Side-chain replacements in a minibinder for a Listeria grayi protein

The target is the HTH LytTR-type domain-containing protein from Listeria grayi.

Target sequence: MAAEINYIQAMTGHRNHVIVKTINAEHIISMNLTQVKKAVPSKYFFTGLKSYVINLQNISGLFPQRKAILFKNQDTLSADPRTIKKIQVYQSEMGMIQ

Starting binder sequence: MKKELKNLLSPIKFIAYLVLGEGKSPEETIEKIFKVFPKKKFKKHKEEVKEVIKKYLEEKGEDPEEYLKEFEKKIKKN

A model of the two together, with the target as the first chain:
């Protein structure tokens, strides 16, 4: 279950709802992102963002200049360079491969 | 949105699946599930949670008995 998730995002305009993006689908759940952050395996999920929870194990590339996070299944998430750099710093601090 | 979006598990089911997938011991798994949600909420939905535990572990070829025993133990404490 968790390994299939690329990221979870807060649903704009819909308090207490998140979108769960898996390798093959999107799912909407009546939860807030704070509850999601408590539930995910903290070792593998980056919870340091306001609107996203990202599965670090499914990242295949971080491209600040393209404003993109690439996942192993070739899906992308658009993010500003500052957000992508936060992820890069966290991965470096945890000894993970870029 | 796709039809699959309406078939996603309830919040309680989603959390149970996440924690079960971590591969922790029965005690650790149940303890974490109860830390994430109030015990009161699980009492109201206890049969739903038990079914999720059973189904997930059976799909993995594992015996759910010890997990269900720990779940009942935690429920009875409250």
């Amino acid at each position: 279950m968790a390994a299939e998730i690329n990221y979870i995002q807060a649903m704009t305009g819909h308090r207490n709802h998140v979108i769960v993006k898996t390798i093959n689908a999107e799912h909407i759940i009546s939860m807030n992102l704070t509850q999601v952050k408590k539930a995910v395996p903290s070792k593998y999920f980056f919870t340091g963002l306001k609107s996203y929870v990202i599965n670090l194990q499914n990242i295949s590339g971080l491209f600040p200049q393209r404003k993109a996070i690439l996942f192993k299944n070739q899906d992308t998430l658009s993010a500003d360079p500052r957000t992508i750099k936060k992820i890069q710093v966290y991965q470096s601090e945890m000894g993970m491969i870029q | 949105m796709k039809k699959e979006l309406k078939n996603l598990l309830s919040p309680i089911k989603f959390i149970a699946y996440l924690v079960l997938g971590e591969g922790k011991s029965p005690e650790e798994t149940i303890e974490k599930i109860f830390k994430v949600f109030p015990k009161k909420k699980f009492k109201k939905h206890k049969e739903e949670v038990k079914e999720v535990i059973k189904k997930y572990l059976e799909e993995k070829g594992e015996d759910p008995e010890e997990y269900l025993k720990e779940f009942e133990k935690k429920i009875k404490k409250n």

All structures and outcomes here come from computed models of the binding interface, not from measurements.

1. What is the predicted binding consequence of making M1F, L9D, F14L and V36R in the starting binder, the first parent?

Result: Decline. Neither parent nor mutant can be placed reliably on the target, so contacts offer no explanation. L9D and V36R put charges in place of hydrophobic groups in the binder's first and second helices, which might disturb packing, but no single replacement can be blamed.

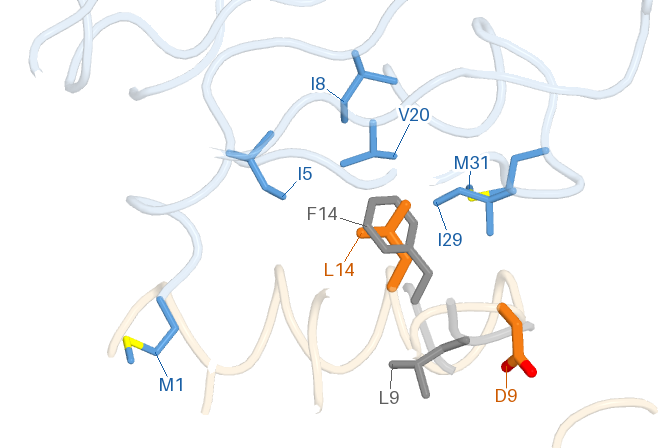
Binder replacements F14L and L9D with target I5, I8, V20, I29 and M31, showing old side chains in gray, new ones in orange and target residues in blue. Throughout, dashed lines are the polar contacts of just the one model drawn; only those that persist from model to model count as bonds in the text.

2. Do E4F, P11S, F14L and E22D together improve predicted binding to the target?

Result: No, they make it worse. Three replacements lie in the binder's first helix, and E22D shortens an acidic side chain in the following loop. The binding geometry is again uncertain, leaving the cause open.

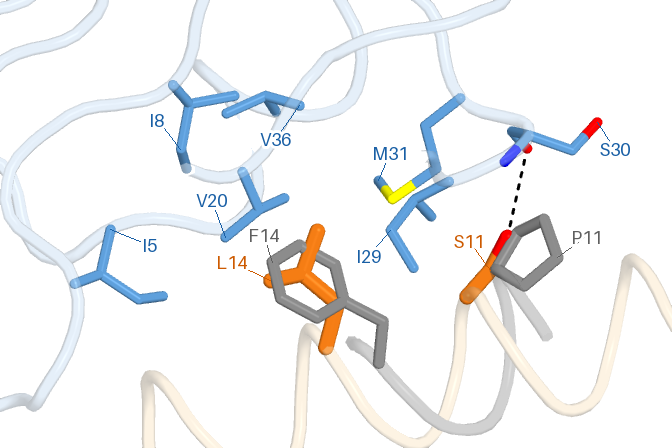
Binder replacements F14L and P11S with target I5, I8, I29, S30 and M31.

3. How should the K32F mutant rank against the parent in modelled binding?

Result: Below the parent. A flexible, positively charged side chain on the binder's second helix becomes an aromatic ring. The lysine may offer something that the ring cannot, though there are no dependable contacts to show what.

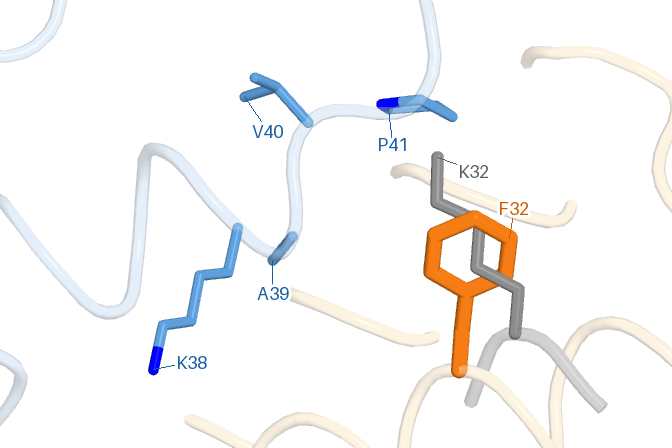
Binder replacement K32F with target K38, A39, V40 and P41.

4. Do L8R, I15F and K32M leave the binder's predicted affinity intact?

Result: No, it drops. The first helix gains a charge and a bulky ring, while the second loses a charge. This agrees with a preference for lysine at binder position 32, but the replacements come together and the docking remains unresolved.

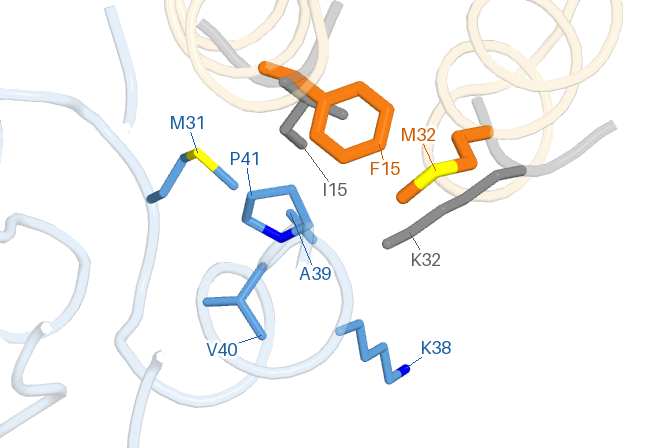
Binder replacements K32M and I15F with target M31 and K38 through P41.

5. Can F14L alone be regarded as beneficial for predicted engagement of the target?

Result: No, it is roughly neutral, and the parent is kept. Exchanging this first-helix ring for a smaller hydrophobic group matters little in a binder with no settled position on the target. The declines of mutants 1 and 2 therefore probably involve their other replacements.

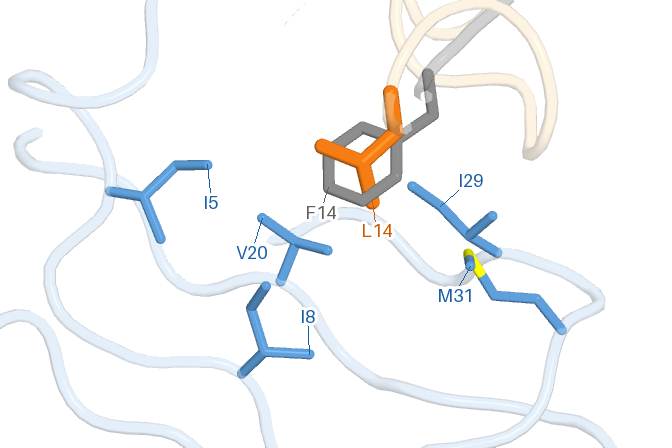
Binder replacement F14L with target I5, I8, V20, I29 and M31.

6. What verdict describes the computed effect of F14W, I15T, L18M and V36N on binding?

Result: Decline. Binder positions 15 and 36 become polar, while 14 and 18 stay hydrophobic but change shape. Lost nonpolar surface could matter, but the modelled complexes are too uncertain to tell.

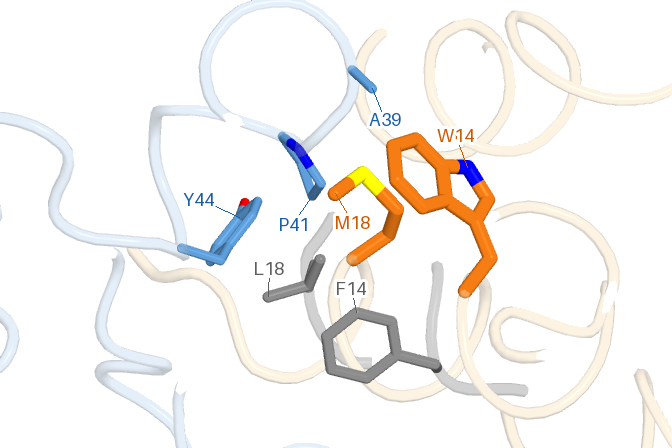
Binder replacements F14W and L18M with target A39, P41 and Y44, the parent overlaid on the mutant's pose.

7. Does S10Q improve modelled binding to the target?

Result: Yes, and this mutant becomes the parent. The binder now takes a well-defined position, in which Q10 on its first helix hydrogen-bonds to the backbone of target I28 and rests against target I29. Glutamine's greater reach plausibly helps this design settle there.

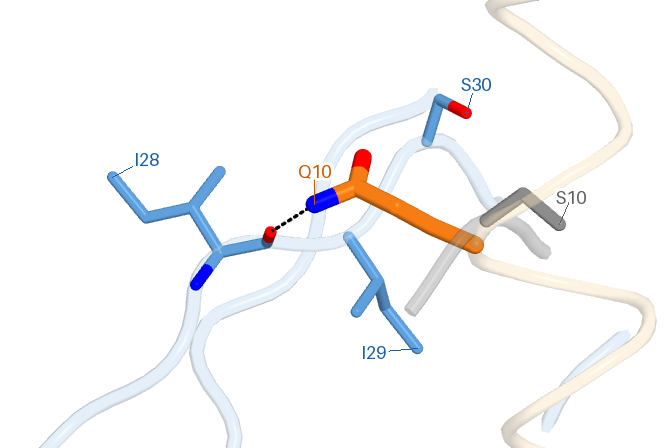
Binder replacement S10Q with target I28, I29 and S30.

8. Where should Q10Y rank against the new parent in predicted binding?

Result: Below it. The amide that bonds to the backbone of target I28 is gone, and the binder's placement becomes uncertain again. Size alone seems insufficient at this position, where a rigid ring may fit less easily than a flexible polar chain.

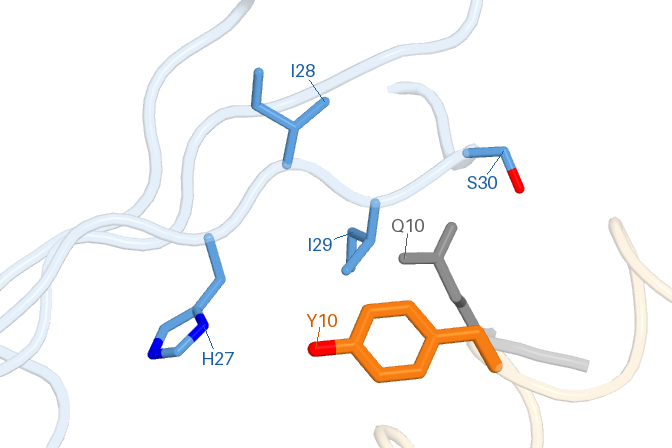
Binder replacement Q10Y with target H27, I28, I29 and S30.

9. Is predicted affinity left intact by P11S, F14Y, Y17F and L18Q?

Result: No, it drops sharply. In the parent's first helix, P11 touches target M31, F14 lies against target I5, I8, V20, I29 and M31, and L18 meets target A2, A39 and V40. Binder Y17 hydrogen-bonds to the backbone of target M1 and A2. The mutant, which has no reliable docking, adds polar groups at hydrophobic contacts and removes the hydroxyl at position 17. Any of these could contribute.

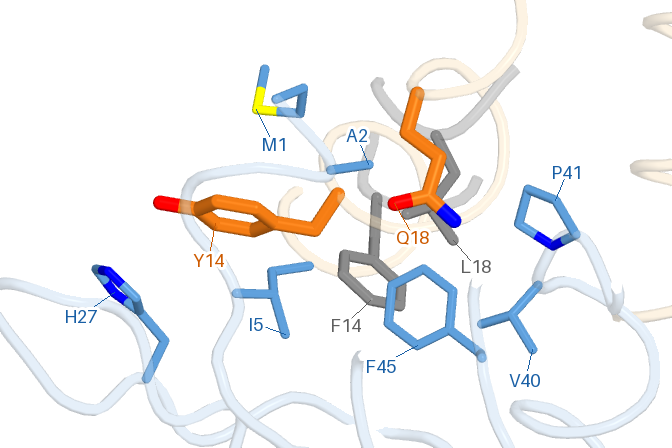
Binder replacements F14Y and L18Q with target M1, A2, I5, V40 and P41.

10. Can I15V, Y17T, L18K and F37A be expected to benefit engagement of the target?

Result: No, they are predicted to be strongly detrimental. In the parent, binder I15 touches target M31, Y17 engages target M1 and A2, and the loop residue F37 meets target Q35. These binder side chains all shrink, while L18K brings charge to a nonpolar contact. The combined losses probably explain why the mutant finds no clear position.

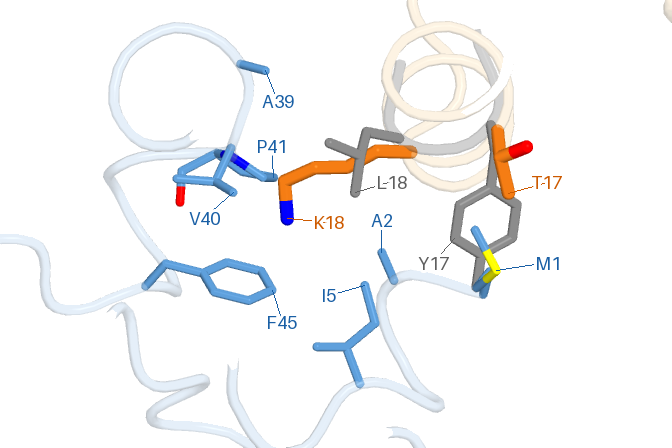
Binder replacements Y17T and L18K with target M1, A2, A39 and V40, the mutant overlaid on the parent's pose.

11. What do P11G, V19N and F37Y mean for predicted binding?

Result: Improvement. The gain is large, and all three replacements pass into the new parent. Binder V19, on the first helix, has no lasting target contact, whereas N19 hydrogen-bonds to the backbone of target A39 and lies against target P41. Binder G11 and Y37 only graze target M31 and Q35, respectively, where their predecessors pack.

Elsewhere, binder N7 trades a backbone hydrogen bond with target S30 for a side-chain one, and binder Q10 shifts its bonding from target I28 to S30. Binder I15 gains contact with target A39, while binder Y17 leaves target A2. The new amide at position 19 is a plausible contributor, but its effect is not isolated.

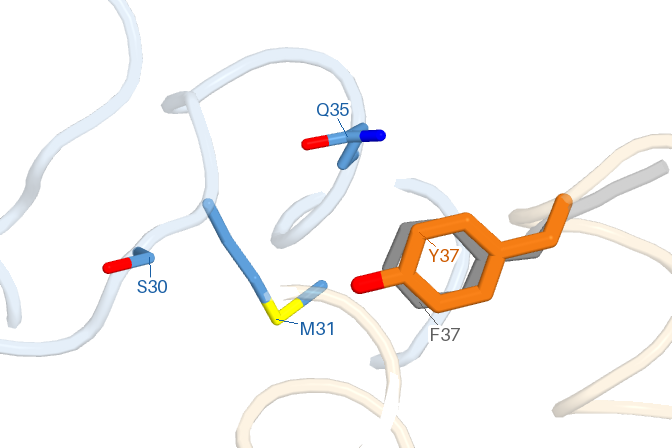
Binder replacement F37Y with target S30, M31 and Q35.

12. Do K2S, T29I, H45Y and I75L improve computed binding?

Result: Yes, and this mutant is carried forward as the parent. Binder position 2 is in a loop, and the others are in the second, third and fourth helices. None holds a steady target contact before or after, so the contacts do not explain the gain. An indirect effect through the binder's own fold is possible.

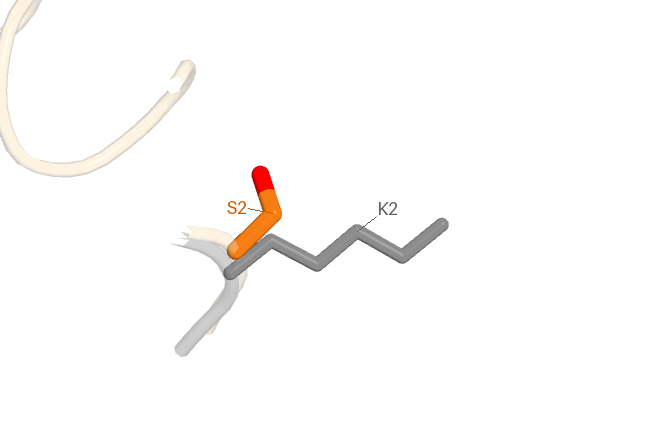
Binder replacement K2S, with no target residue near enough to be drawn.

13. How should a mutant with I15Y, L18Q, N19T and E22K rank against the parent in predicted binding?

Result: Far below it. In the parent, binder I15 brushes target M31 and A39, binder L18 and N19 engage target A39, and binder N19 and E22 lean on target P41. The mutant alters this whole cluster and cannot be placed with confidence. Threonine may fall short of asparagine's backbone hydrogen bond, and position 18 again turns polar, but these effects cannot be separated.

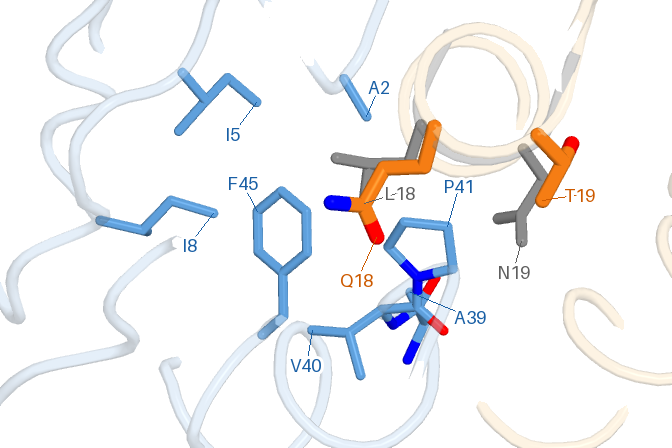
Binder replacements L18Q and N19T with target A39, V40, P41 and F45, the mutant overlaid on the parent's pose.

14. Does K32E leave the binder's modelled affinity intact?

Result: No, it falls steeply. Binder K32 lies against target A39 and hydrogen-bonds to the backbone of target V40, whereas E32 only skims target K38. Binder N19 loses its hold on target A39 and P41, and binder E22 also leaves P41. New contacts from binder Y17 to target M1, and from binder L18 to target A2 and V40, do not compensate. Lysine can donate a hydrogen bond to a backbone carbonyl, which glutamate, phenylalanine and methionine side chains cannot, so a missing donor may underlie every decline involving this position.

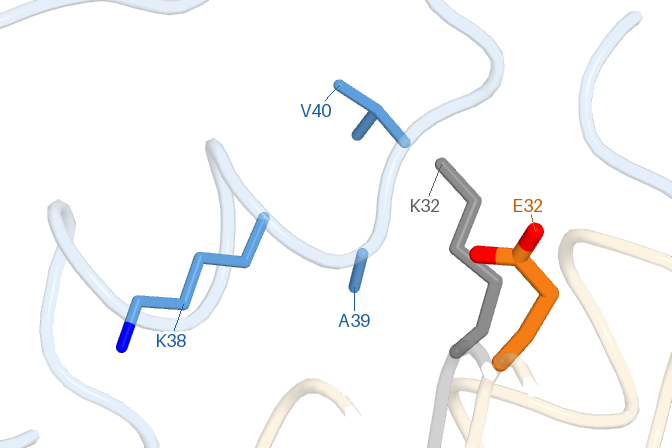
Binder replacement K32E with target K38, A39 and V40.

15. Can I15L, L18E and V36I be regarded as beneficial for computed engagement of the target?

Result: No, they are highly detrimental, and the docking becomes uncertain. In the parent, binder I15 makes only light contact, L18 rests on target A39, and V36 fits against target Q35, K38 and A39. Placing a carboxylate at a nonpolar contact makes L18E the likeliest cause, although the two conservative replacements could also spoil the fit.

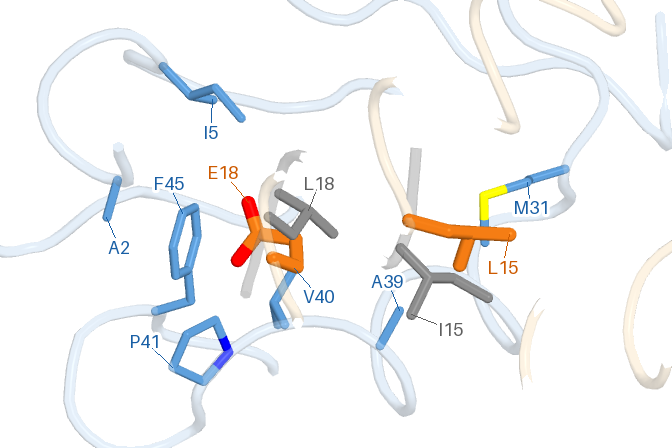
Binder replacements L18E and I15L with target M31, A39, V40 and F45.

16. Which verdict sums up the predicted binding consequence of G11Y, Y17F and L18R?

Result: Decline. The loss is large, and no dependable binding geometry remains. In the parent, binder Y17 hydrogen-bonds to target E4 and the backbone of target M1, and phenylalanine lacks its hydroxyl. G11Y may crowd target M31, while L18R adds charge where leucine meets target A39. The share of each is unknown.

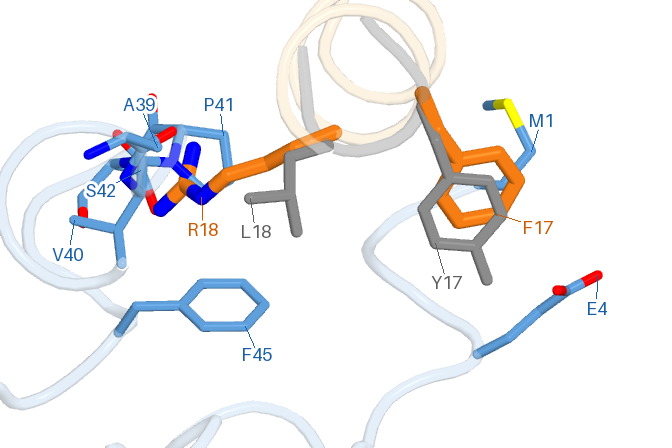
Binder replacements L18R and Y17F with target M1, E4, A39 and V40, the mutant overlaid on the parent's pose.

17. Does Q10S improve predicted binding to the target?

Result: No, it is about neutral, and the parent stays. Binder Q10 touches target I29 and hydrogen-bonds to the backbone and side chain of target S30, while S10 makes only glancing contact with these residues. The contacts alone would suggest a loss. Glutamine's advantage in mutant 7 apparently depends on context, perhaps because the replacements adopted since then hold the binder in place without it.

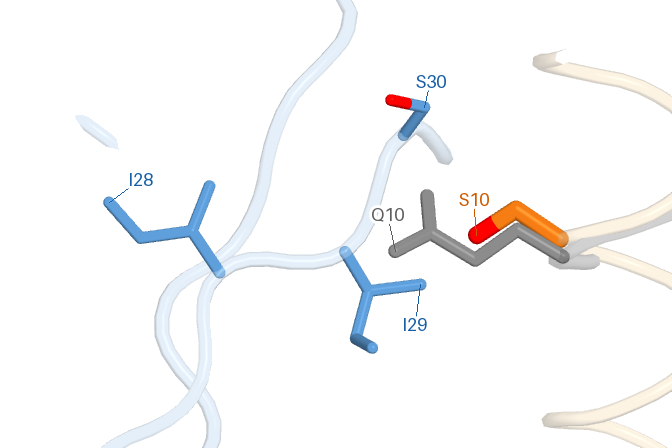
Binder replacement Q10S with target I28, I29 and S30.

The best design overall is mutant 12, which is predicted to bind far better than the start. It carries K2S, S10Q, P11G, V19N, T29I, F37Y, H45Y and I75L.

Final binder sequence: MSKELKNLLQGIKFIAYLNLGEGKSPEEIIEKIFKVYPKKKFKKYKEEVKEVIKKYLEEKGEDPEEYLKEFEKKLKKN

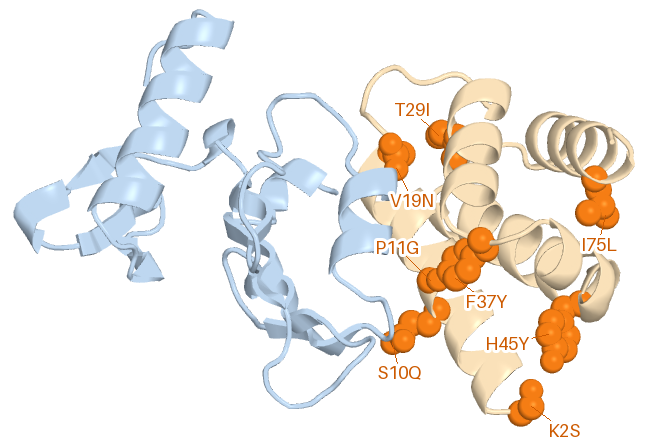
The final complex, with the target in pale blue, the binder in pale orange and side chains that differ from the start as orange spheres.

The predictions favor a binder whose first helix pairs a hydrophobic center with hydrogen bonds on either side. At the center, binder F14 covers target I5, I8, V20, I29 and M31, and binder L18 meets target A39, as does V36 from the second helix. Leucine is tolerated at position 14, but is tested only in the starting design. Around this center, the models favor binder Y17 toward target M1 and E4, and donors at binder N19 and K32 toward the backbone of target A39 and V40, with binder E22 and K24 against target P41. Polar binder residues N7 and Q10 engage target S30, although serine does about as well at position 10 in the final design.

The predictions argue most directly against glutamate or phenylalanine at binder position 32 and tyrosine at 10. They also disfavor polar or charged residues at 18 and loss of the Y17 hydroxyl, though that evidence comes only from mutants with several replacements.